Shaping an antibody against a bacterial PC4 domain

The starting design is an antibody Fv, a paired heavy-chain and light-chain variable domain, set against a bacterial protein containing a transcriptional coactivator p15 (PC4) C-terminal domain. All structures and binding effects here are computed, not measured, and may be mistaken.

Target: MEKVVKTFEKNKFQEIRVGITQYQGNDLIDLRIWALNQGGQEKVPTAKGISLNVKLFWHLKEAVELLEKELKANNLL

Starting design: VH: QVQLVQSGAEVKKTGSSVKVSCKASGYPIRFAFIHWVRQAPGQALEWMGHFEVYRNKPKYNDKFKGRVTLTVDRSMSTAYMELSSLRSEDTAMYYCKTWDIDLDYWGQGTMVTVSS VL: DIVMTQSPDSLAVSLGERATINCKSSQSLLSSENKIYALTWYQQKPGQPPKLLIYWASKRASGVPDRFSGSGSGTDFTLTISSLQAEDVAVYYCQNEYNSPYTFGQGTKVEIK

Numbering runs sequentially along each chain. The light-chain loops gather around the target's L36 to Q41, a mostly loop-forming stretch, and reach its F13. In CDR-H3, heavy-chain W99 lies against target N37 and Q38, while heavy-chain D100 forms a salt bridge with target K48. The other heavy-chain loops cover target V44, P45 and A47 and the neighbouring strands. Each mutant is compared with the baseline, the best design so far.

What happens with heavy-chain Y54W, W99F and I101M? The modelled interaction is about as strong as before. Heavy-chain W54 keeps target P45 but trades W34 for V44. Heavy-chain F99 lets go of target N37, and heavy-chain M101 of target A35. All three side chains remain large and mostly nonpolar, which may explain the tolerance. The baseline stays.

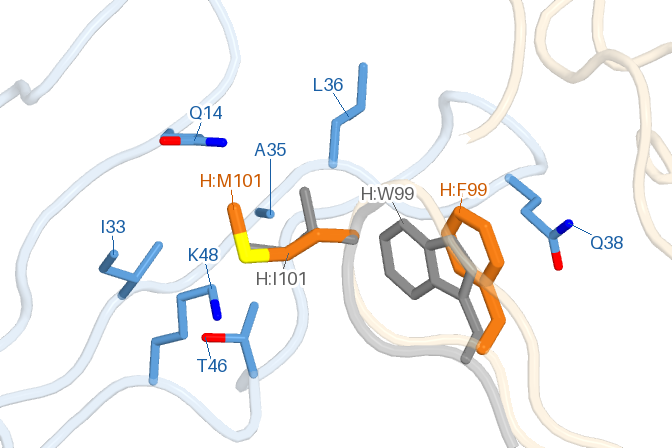
Heavy-chain I101M and W99F near target A35, Q38, T46 and K48, with old side chains gray, new ones orange and target residues blue. Only one of the repeated predictions is pictured each time, with dashes for its possible hydrogen bonds; only those that persist from model to model count as bonds in the text.

How does heavy-chain D100Y fare alongside light-chain N34D and E97D? These changes are predicted to destabilize the complex greatly. No reliable pose emerges, so the new contacts are unknown. A tyrosine cannot form the salt bridge that heavy-chain D100 makes with target K48, and aspartate lacks the amide donor of light-chain N34, which bonds to the target's G40 backbone. Either could contribute.

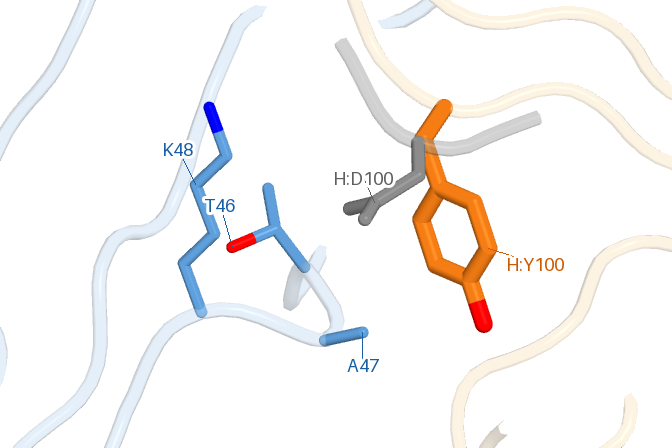
Heavy-chain D100Y with target T46, A47 and K48.

What about heavy-chain Y27A with light-chain S31D and Y98D? The modelled interaction gets much weaker, and again the pose is uncertain. In the baseline, heavy-chain Y27 rests on target A47, while light-chain S31 and Y98 hydrogen-bond to target G40 and Q41. Removing two rings and putting two charges by this uncharged stretch plausibly spoils the fit.

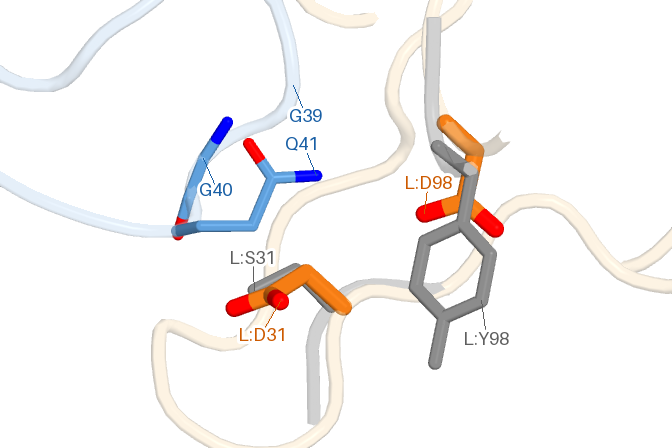
Light-chain S31D and Y98D with target G39, G40 and Q41.

Where do heavy-chain K97T and D100L and light-chain S31L lead? They are predicted to destabilize the complex sharply. Heavy-chain L100 loses the salt bridge to target K48, and heavy-chain T97 gives up a faint contact with target Q38. Light-chain L31 lies against target G40 and Q41 without serine's hydrogen bond. Light-chain Y42 and E97 gain bonds to target Q38, apparently too little to compensate.

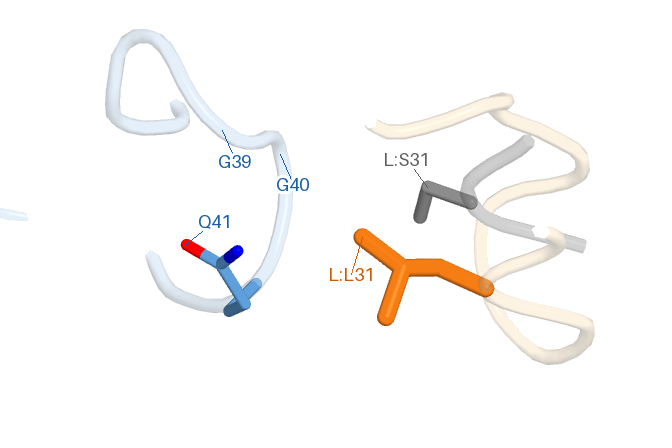
Light-chain S31L with target G39, G40 and Q41.

What is the effect of heavy-chain P28A, F31N and W99Y? The modelled interaction gets weaker. Heavy-chain A28 no longer reaches target A47, and heavy-chain Y99 keeps target Q38 but loses N37. Heavy-chain N31 still meets target R32 and P45, though a small amide probably covers them less well than an aromatic ring.

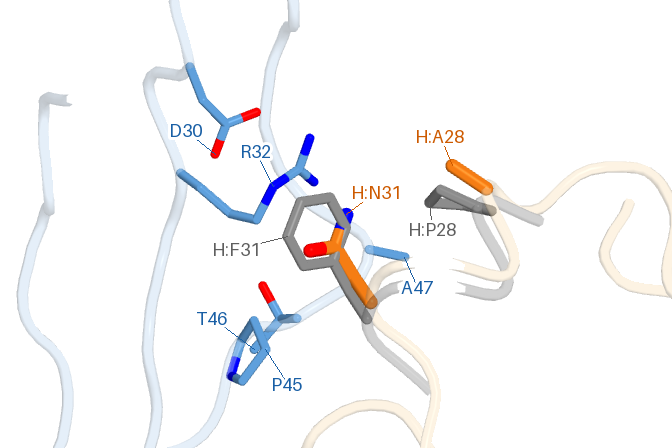
Heavy-chain F31N and P28A with target R32, P45 and A47.

How does the complex respond to heavy-chain Y27Q with light-chain I36Y and Y98W? A large destabilization is predicted, with no dependable pose. Light-chain I36 normally fits against target F13 and G40, where tyrosine may be too bulky. However, this is also the second mutant to lose its pose with both heavy-chain Y27 and light-chain Y98 replaced, so the cause stays open.

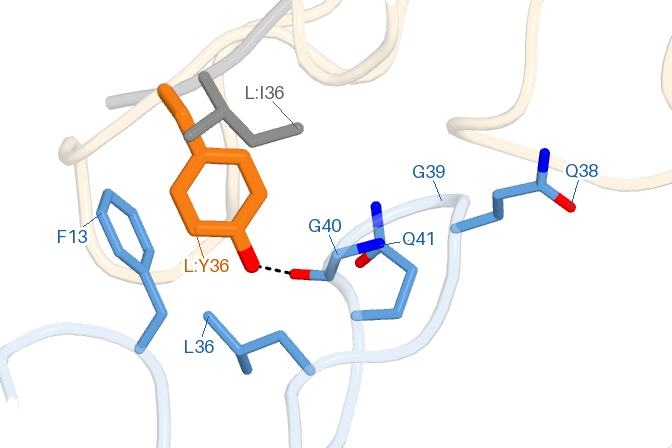
Light-chain I36Y with target F13, L36 and G40.

What comes of heavy-chain D102G with light-chain S31V and E97F? Predicted stability hardly moves. Heavy-chain position 102 has no lasting target contact either way. Light-chain V31 exchanges target G40 for Q41, while light-chain F97 stays against target Q38 and adds a backbone hydrogen bond to Q41. Target Q38 gains polar partners, but heavy-chain I101 slips off target T46 and K48, so gains and losses may cancel. The starting design remains the baseline.

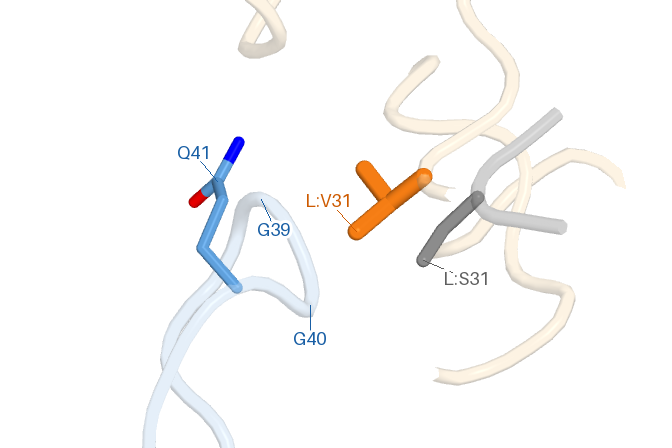
Light-chain S31V with target G39, G40 and Q41.

What do heavy-chain F33A and Y54W do together with light-chain S31V? They are predicted to stabilize the complex, and all three enter the new baseline. Heavy-chain A33 gives up target V44, which heavy-chain W54 now covers along with P45. Light-chain V31 sits against target G40 and Q41, and heavy-chain W99 adds target L36. The alanine may make room for the larger ring, but no mutant tests it alone.

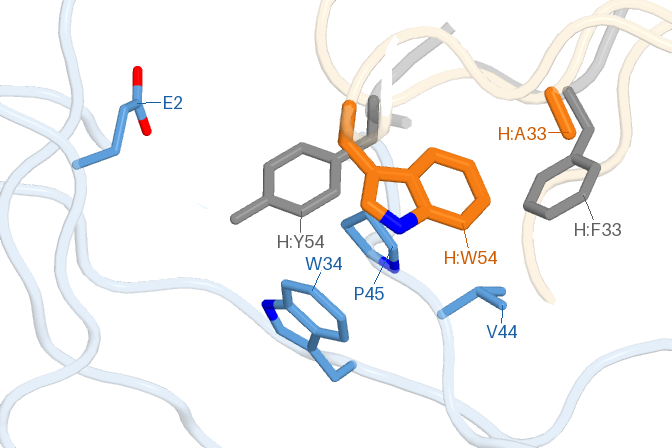
Heavy-chain Y54W and F33A with target W34, V44 and P45.

How do heavy-chain R30W, W54Y and D100A compare? The modelled interaction becomes far weaker. Heavy-chain W30 stays on target Y23 but loses arginine's hydrogen bond to target S51. Heavy-chain A100 loses the K48 salt bridge and a bond to the target's A47 backbone that the baseline now makes. Heavy-chain Y54 keeps its packing and adds a hydrogen bond to target E42, making the other two changes likelier causes.

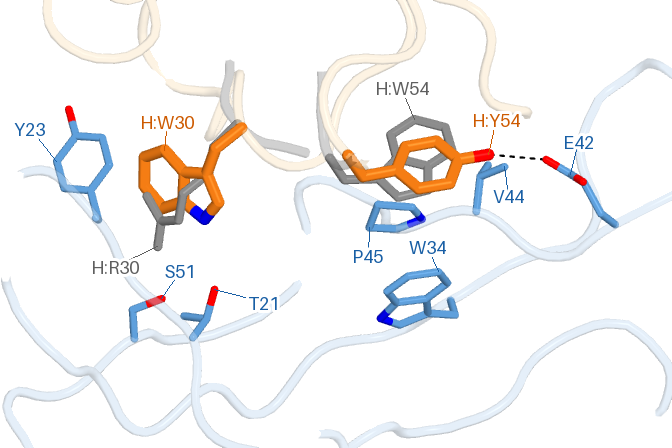
Heavy-chain R30W and W54Y with target Y23, E42, V44, P45 and S51.

What follows from heavy-chain R55D with light-chain I36T and E97G? The complex is predicted to be strongly destabilized. Heavy-chain D55 replaces a salt-bridge partner of target E42 with a like charge. Light-chain T36 loses target F13 and G40, and light-chain G97 has no side chain to lay against target Q38. The pose shifts, taking heavy-chain Y27 and P28 off target A47, perhaps because several supports go at once.

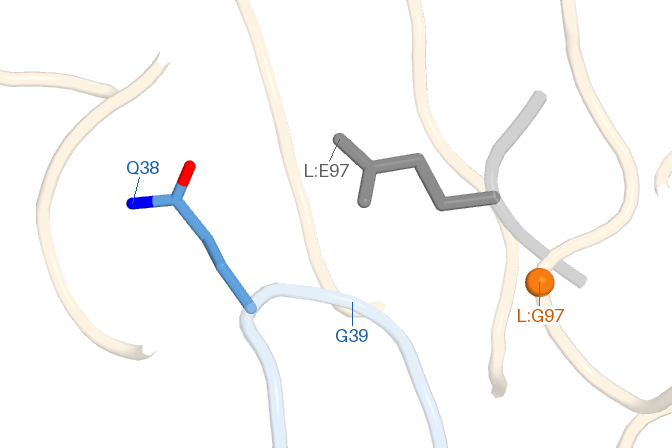
Light-chain E97G with target Q38 and G39.

And heavy-chain W54Y with light-chain L30Y and A38G? The modelled interaction is essentially unchanged, so the baseline holds. Heavy-chain Y54 covers target V44 and P45 just as tryptophan does, suggesting that either ring serves. Light-chain Y30, like the leucine before it, makes no steady contact, while light-chain G38 only grazes target G39, where alanine rests.

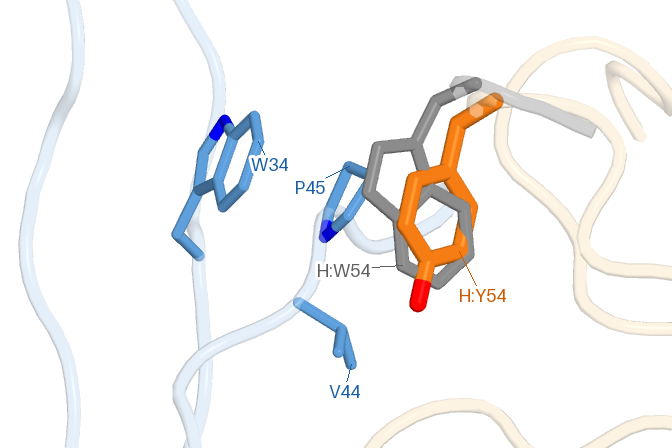
Heavy-chain W54Y with target W34, V44 and P45.

What if heavy-chain W54Y comes with P28I and R30M in the same chain? This mutant is predicted to destabilize the complex. Heavy-chain I28 leaves target A47, and heavy-chain M30 keeps target Y23 but loses the hydrogen bond to S51. Heavy-chain Y54 packs as before, so suspicion falls on the CDR-H1 pair. Removing the positive charge beside target R32 brings no net benefit here.

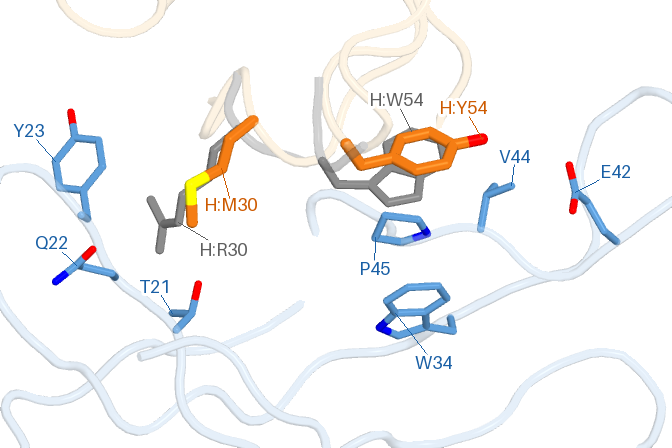
Heavy-chain R30M and W54Y with target Y23, V44 and P45.

How do heavy-chain P28L and D100E perform with light-chain N34R? The modelled interaction weakens. Heavy-chain L28 only brushes target A47. Heavy-chain E100 keeps the charge and the bond to the target's A47 backbone, yet loses the K48 salt bridge. Light-chain R34 stays against target L36 but drops the bond to G40. Each new side chain is longer, and may fit these close backbone approaches poorly.

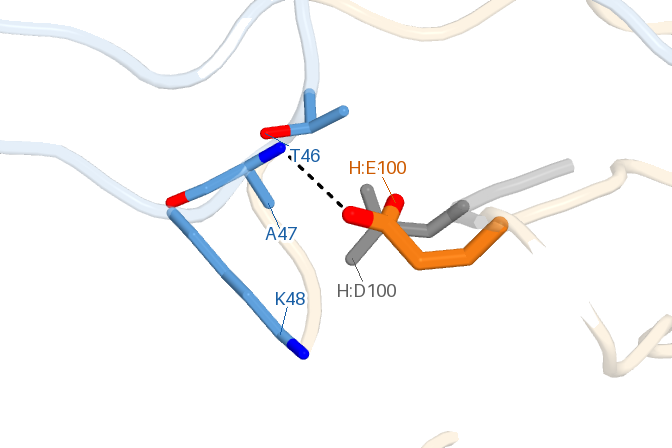
Heavy-chain D100E with target T46, A47 and K48.

What results from heavy-chain P58I and W99F with light-chain E97M? The modelled interaction gets stronger, and the baseline takes on all three changes. Heavy-chain F99 releases target L36 but keeps N37 and Q38. Light-chain M97 lies against target Q38 and adds a backbone bond to Q41, while light-chain T40 gains a bond to target Q38. Uncharged packing may suit this glutamine, though no single change can be credited.

Heavy-chain position 58 makes no steady target contact, so contacts cannot explain its role. Heavy-chain D100 gains target T46 and loses its K48 salt bridge, which suggests that the bridge itself is dispensable.

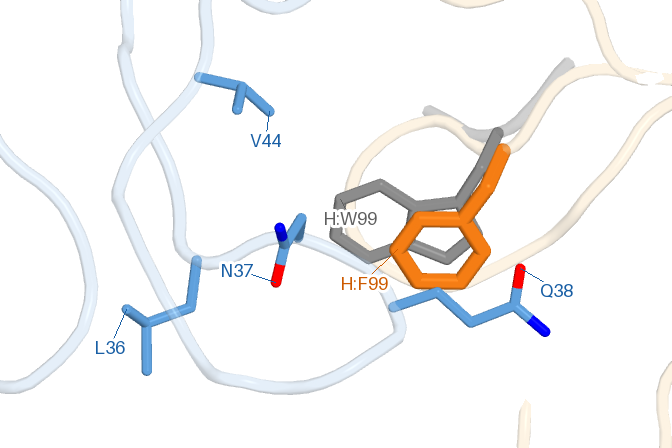
Heavy-chain W99F with target L36, N37 and Q38.

What does heavy-chain I101M do with light-chain E33K and A38S? Predicted stability stays level, and the changes are not kept. Heavy-chain M101 covers target T46 and K48 as isoleucine does, and the charge reversal at light-chain position 33 involves no steady contact. Light-chain S38 adds a bond to the target's G39 backbone, while light-chain M97 loses its bond to target Q41.

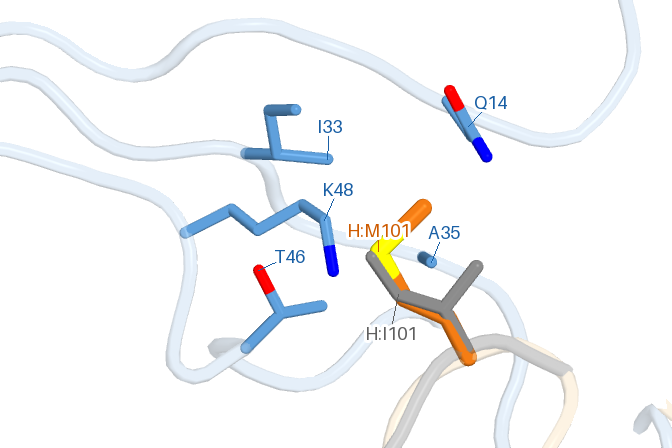
Heavy-chain I101M with target T46 and K48.

What is the outcome of heavy-chain R30I, F31L and F99M? They are predicted to destabilize the complex markedly. Heavy-chain I30 loses target Y23 and S51, heavy-chain L31 loses target P45, and heavy-chain M99 loses target N37. Heavy-chain P28 also comes off target A47. These aliphatic side chains seem unable to replace arginine's reach and the broad faces of two rings.

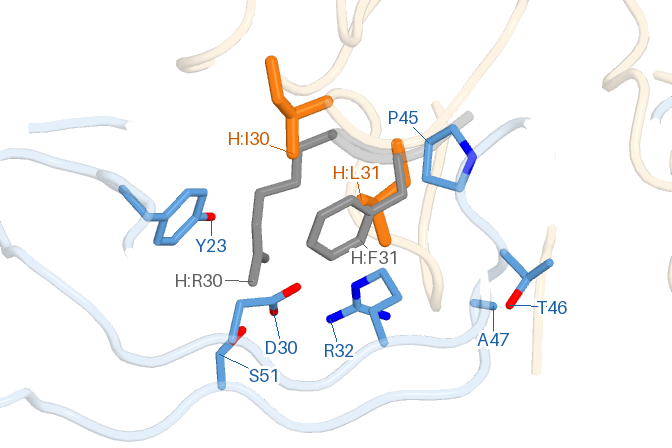
Heavy-chain F31L and R30I with target Y23, R32, P45 and S51.

How do heavy-chain I101M and D102G fare with light-chain K59R? The modelled interaction is neither clearly stronger nor weaker. Heavy-chain M101 adds target I33 to T46 and K48, heavy-chain position 102 still makes no steady contact, and light-chain R59 just skims target F13. These additions appear to matter little, and the baseline stands.

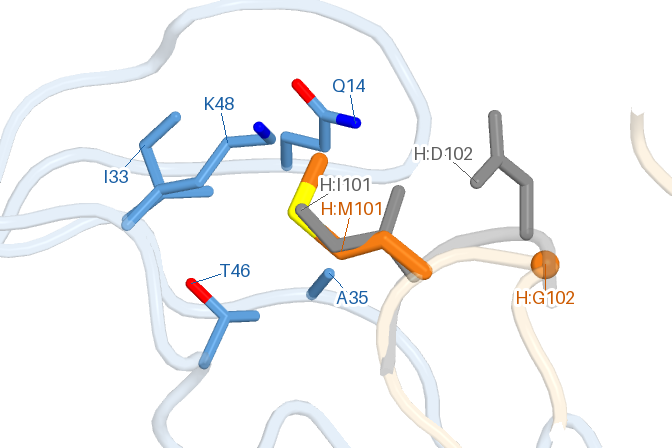
Heavy-chain I101M and D102G with target I33, T46 and K48.

The best design overall carries heavy-chain F33A, Y54W, P58I and W99F with light-chain S31V and E97M. It is predicted to form a much more stable complex than the starting design, with a confidently modelled interface.

Final design: VH: QVQLVQSGAEVKKTGSSVKVSCKASGYPIRFAAIHWVRQAPGQALEWMGHFEVWRNKIKYNDKFKGRVTLTVDRSMSTAYMELSSLRSEDTAMYYCKTFDIDLDYWGQGTMVTVSS VL: DIVMTQSPDSLAVSLGERATINCKSSQSLLVSENKIYALTWYQQKPGQPPKLLIYWASKRASGVPDRFSGSGSGTDFTLTISSLQAEDVAVYYCQNMYNSPYTFGQGTKVEIK

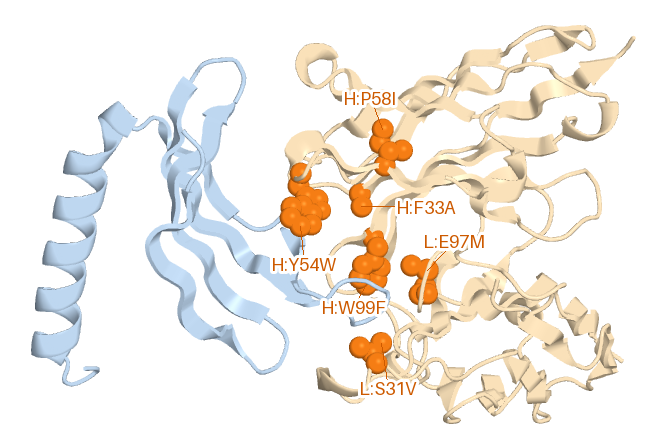
The whole final complex, with the target pale blue, the binder pale orange and side chains that differ from the start as orange spheres.

The predictions favor a binder that closely surrounds the target's L36 to Q41 loop, although grouped changes leave each position's share uncertain. Target Q38 takes packing from an aromatic heavy-chain F99 and an uncharged light-chain M97, plus hydrogen bonds from heavy-chain K97 and light-chain T40 and Y42. Light-chain N34 and W56 bond to the loop's backbone, light-chain Y98 meets target Q41, and compact, nonpolar light-chain V31 and I36 rest on target Q41 and F13 respectively.

Around target V44 and P45, the predictions favor rings: phenylalanine at heavy-chain 31 and tryptophan or tyrosine at heavy-chain 54, with alanine at heavy-chain 33. Target A47 suits heavy-chain Y27, P28 and the short, hydrogen-bonding D100, while target T46 and K48 accept isoleucine or methionine at heavy-chain 101. Heavy-chain arginines 30 and 55 reach target S51 and E42. The models argue against replacing heavy-chain P28, R30, F31 or D100, since every mutant doing so is predicted to be less stable, and they counsel caution with aspartates beside the target's glycine-rich loop.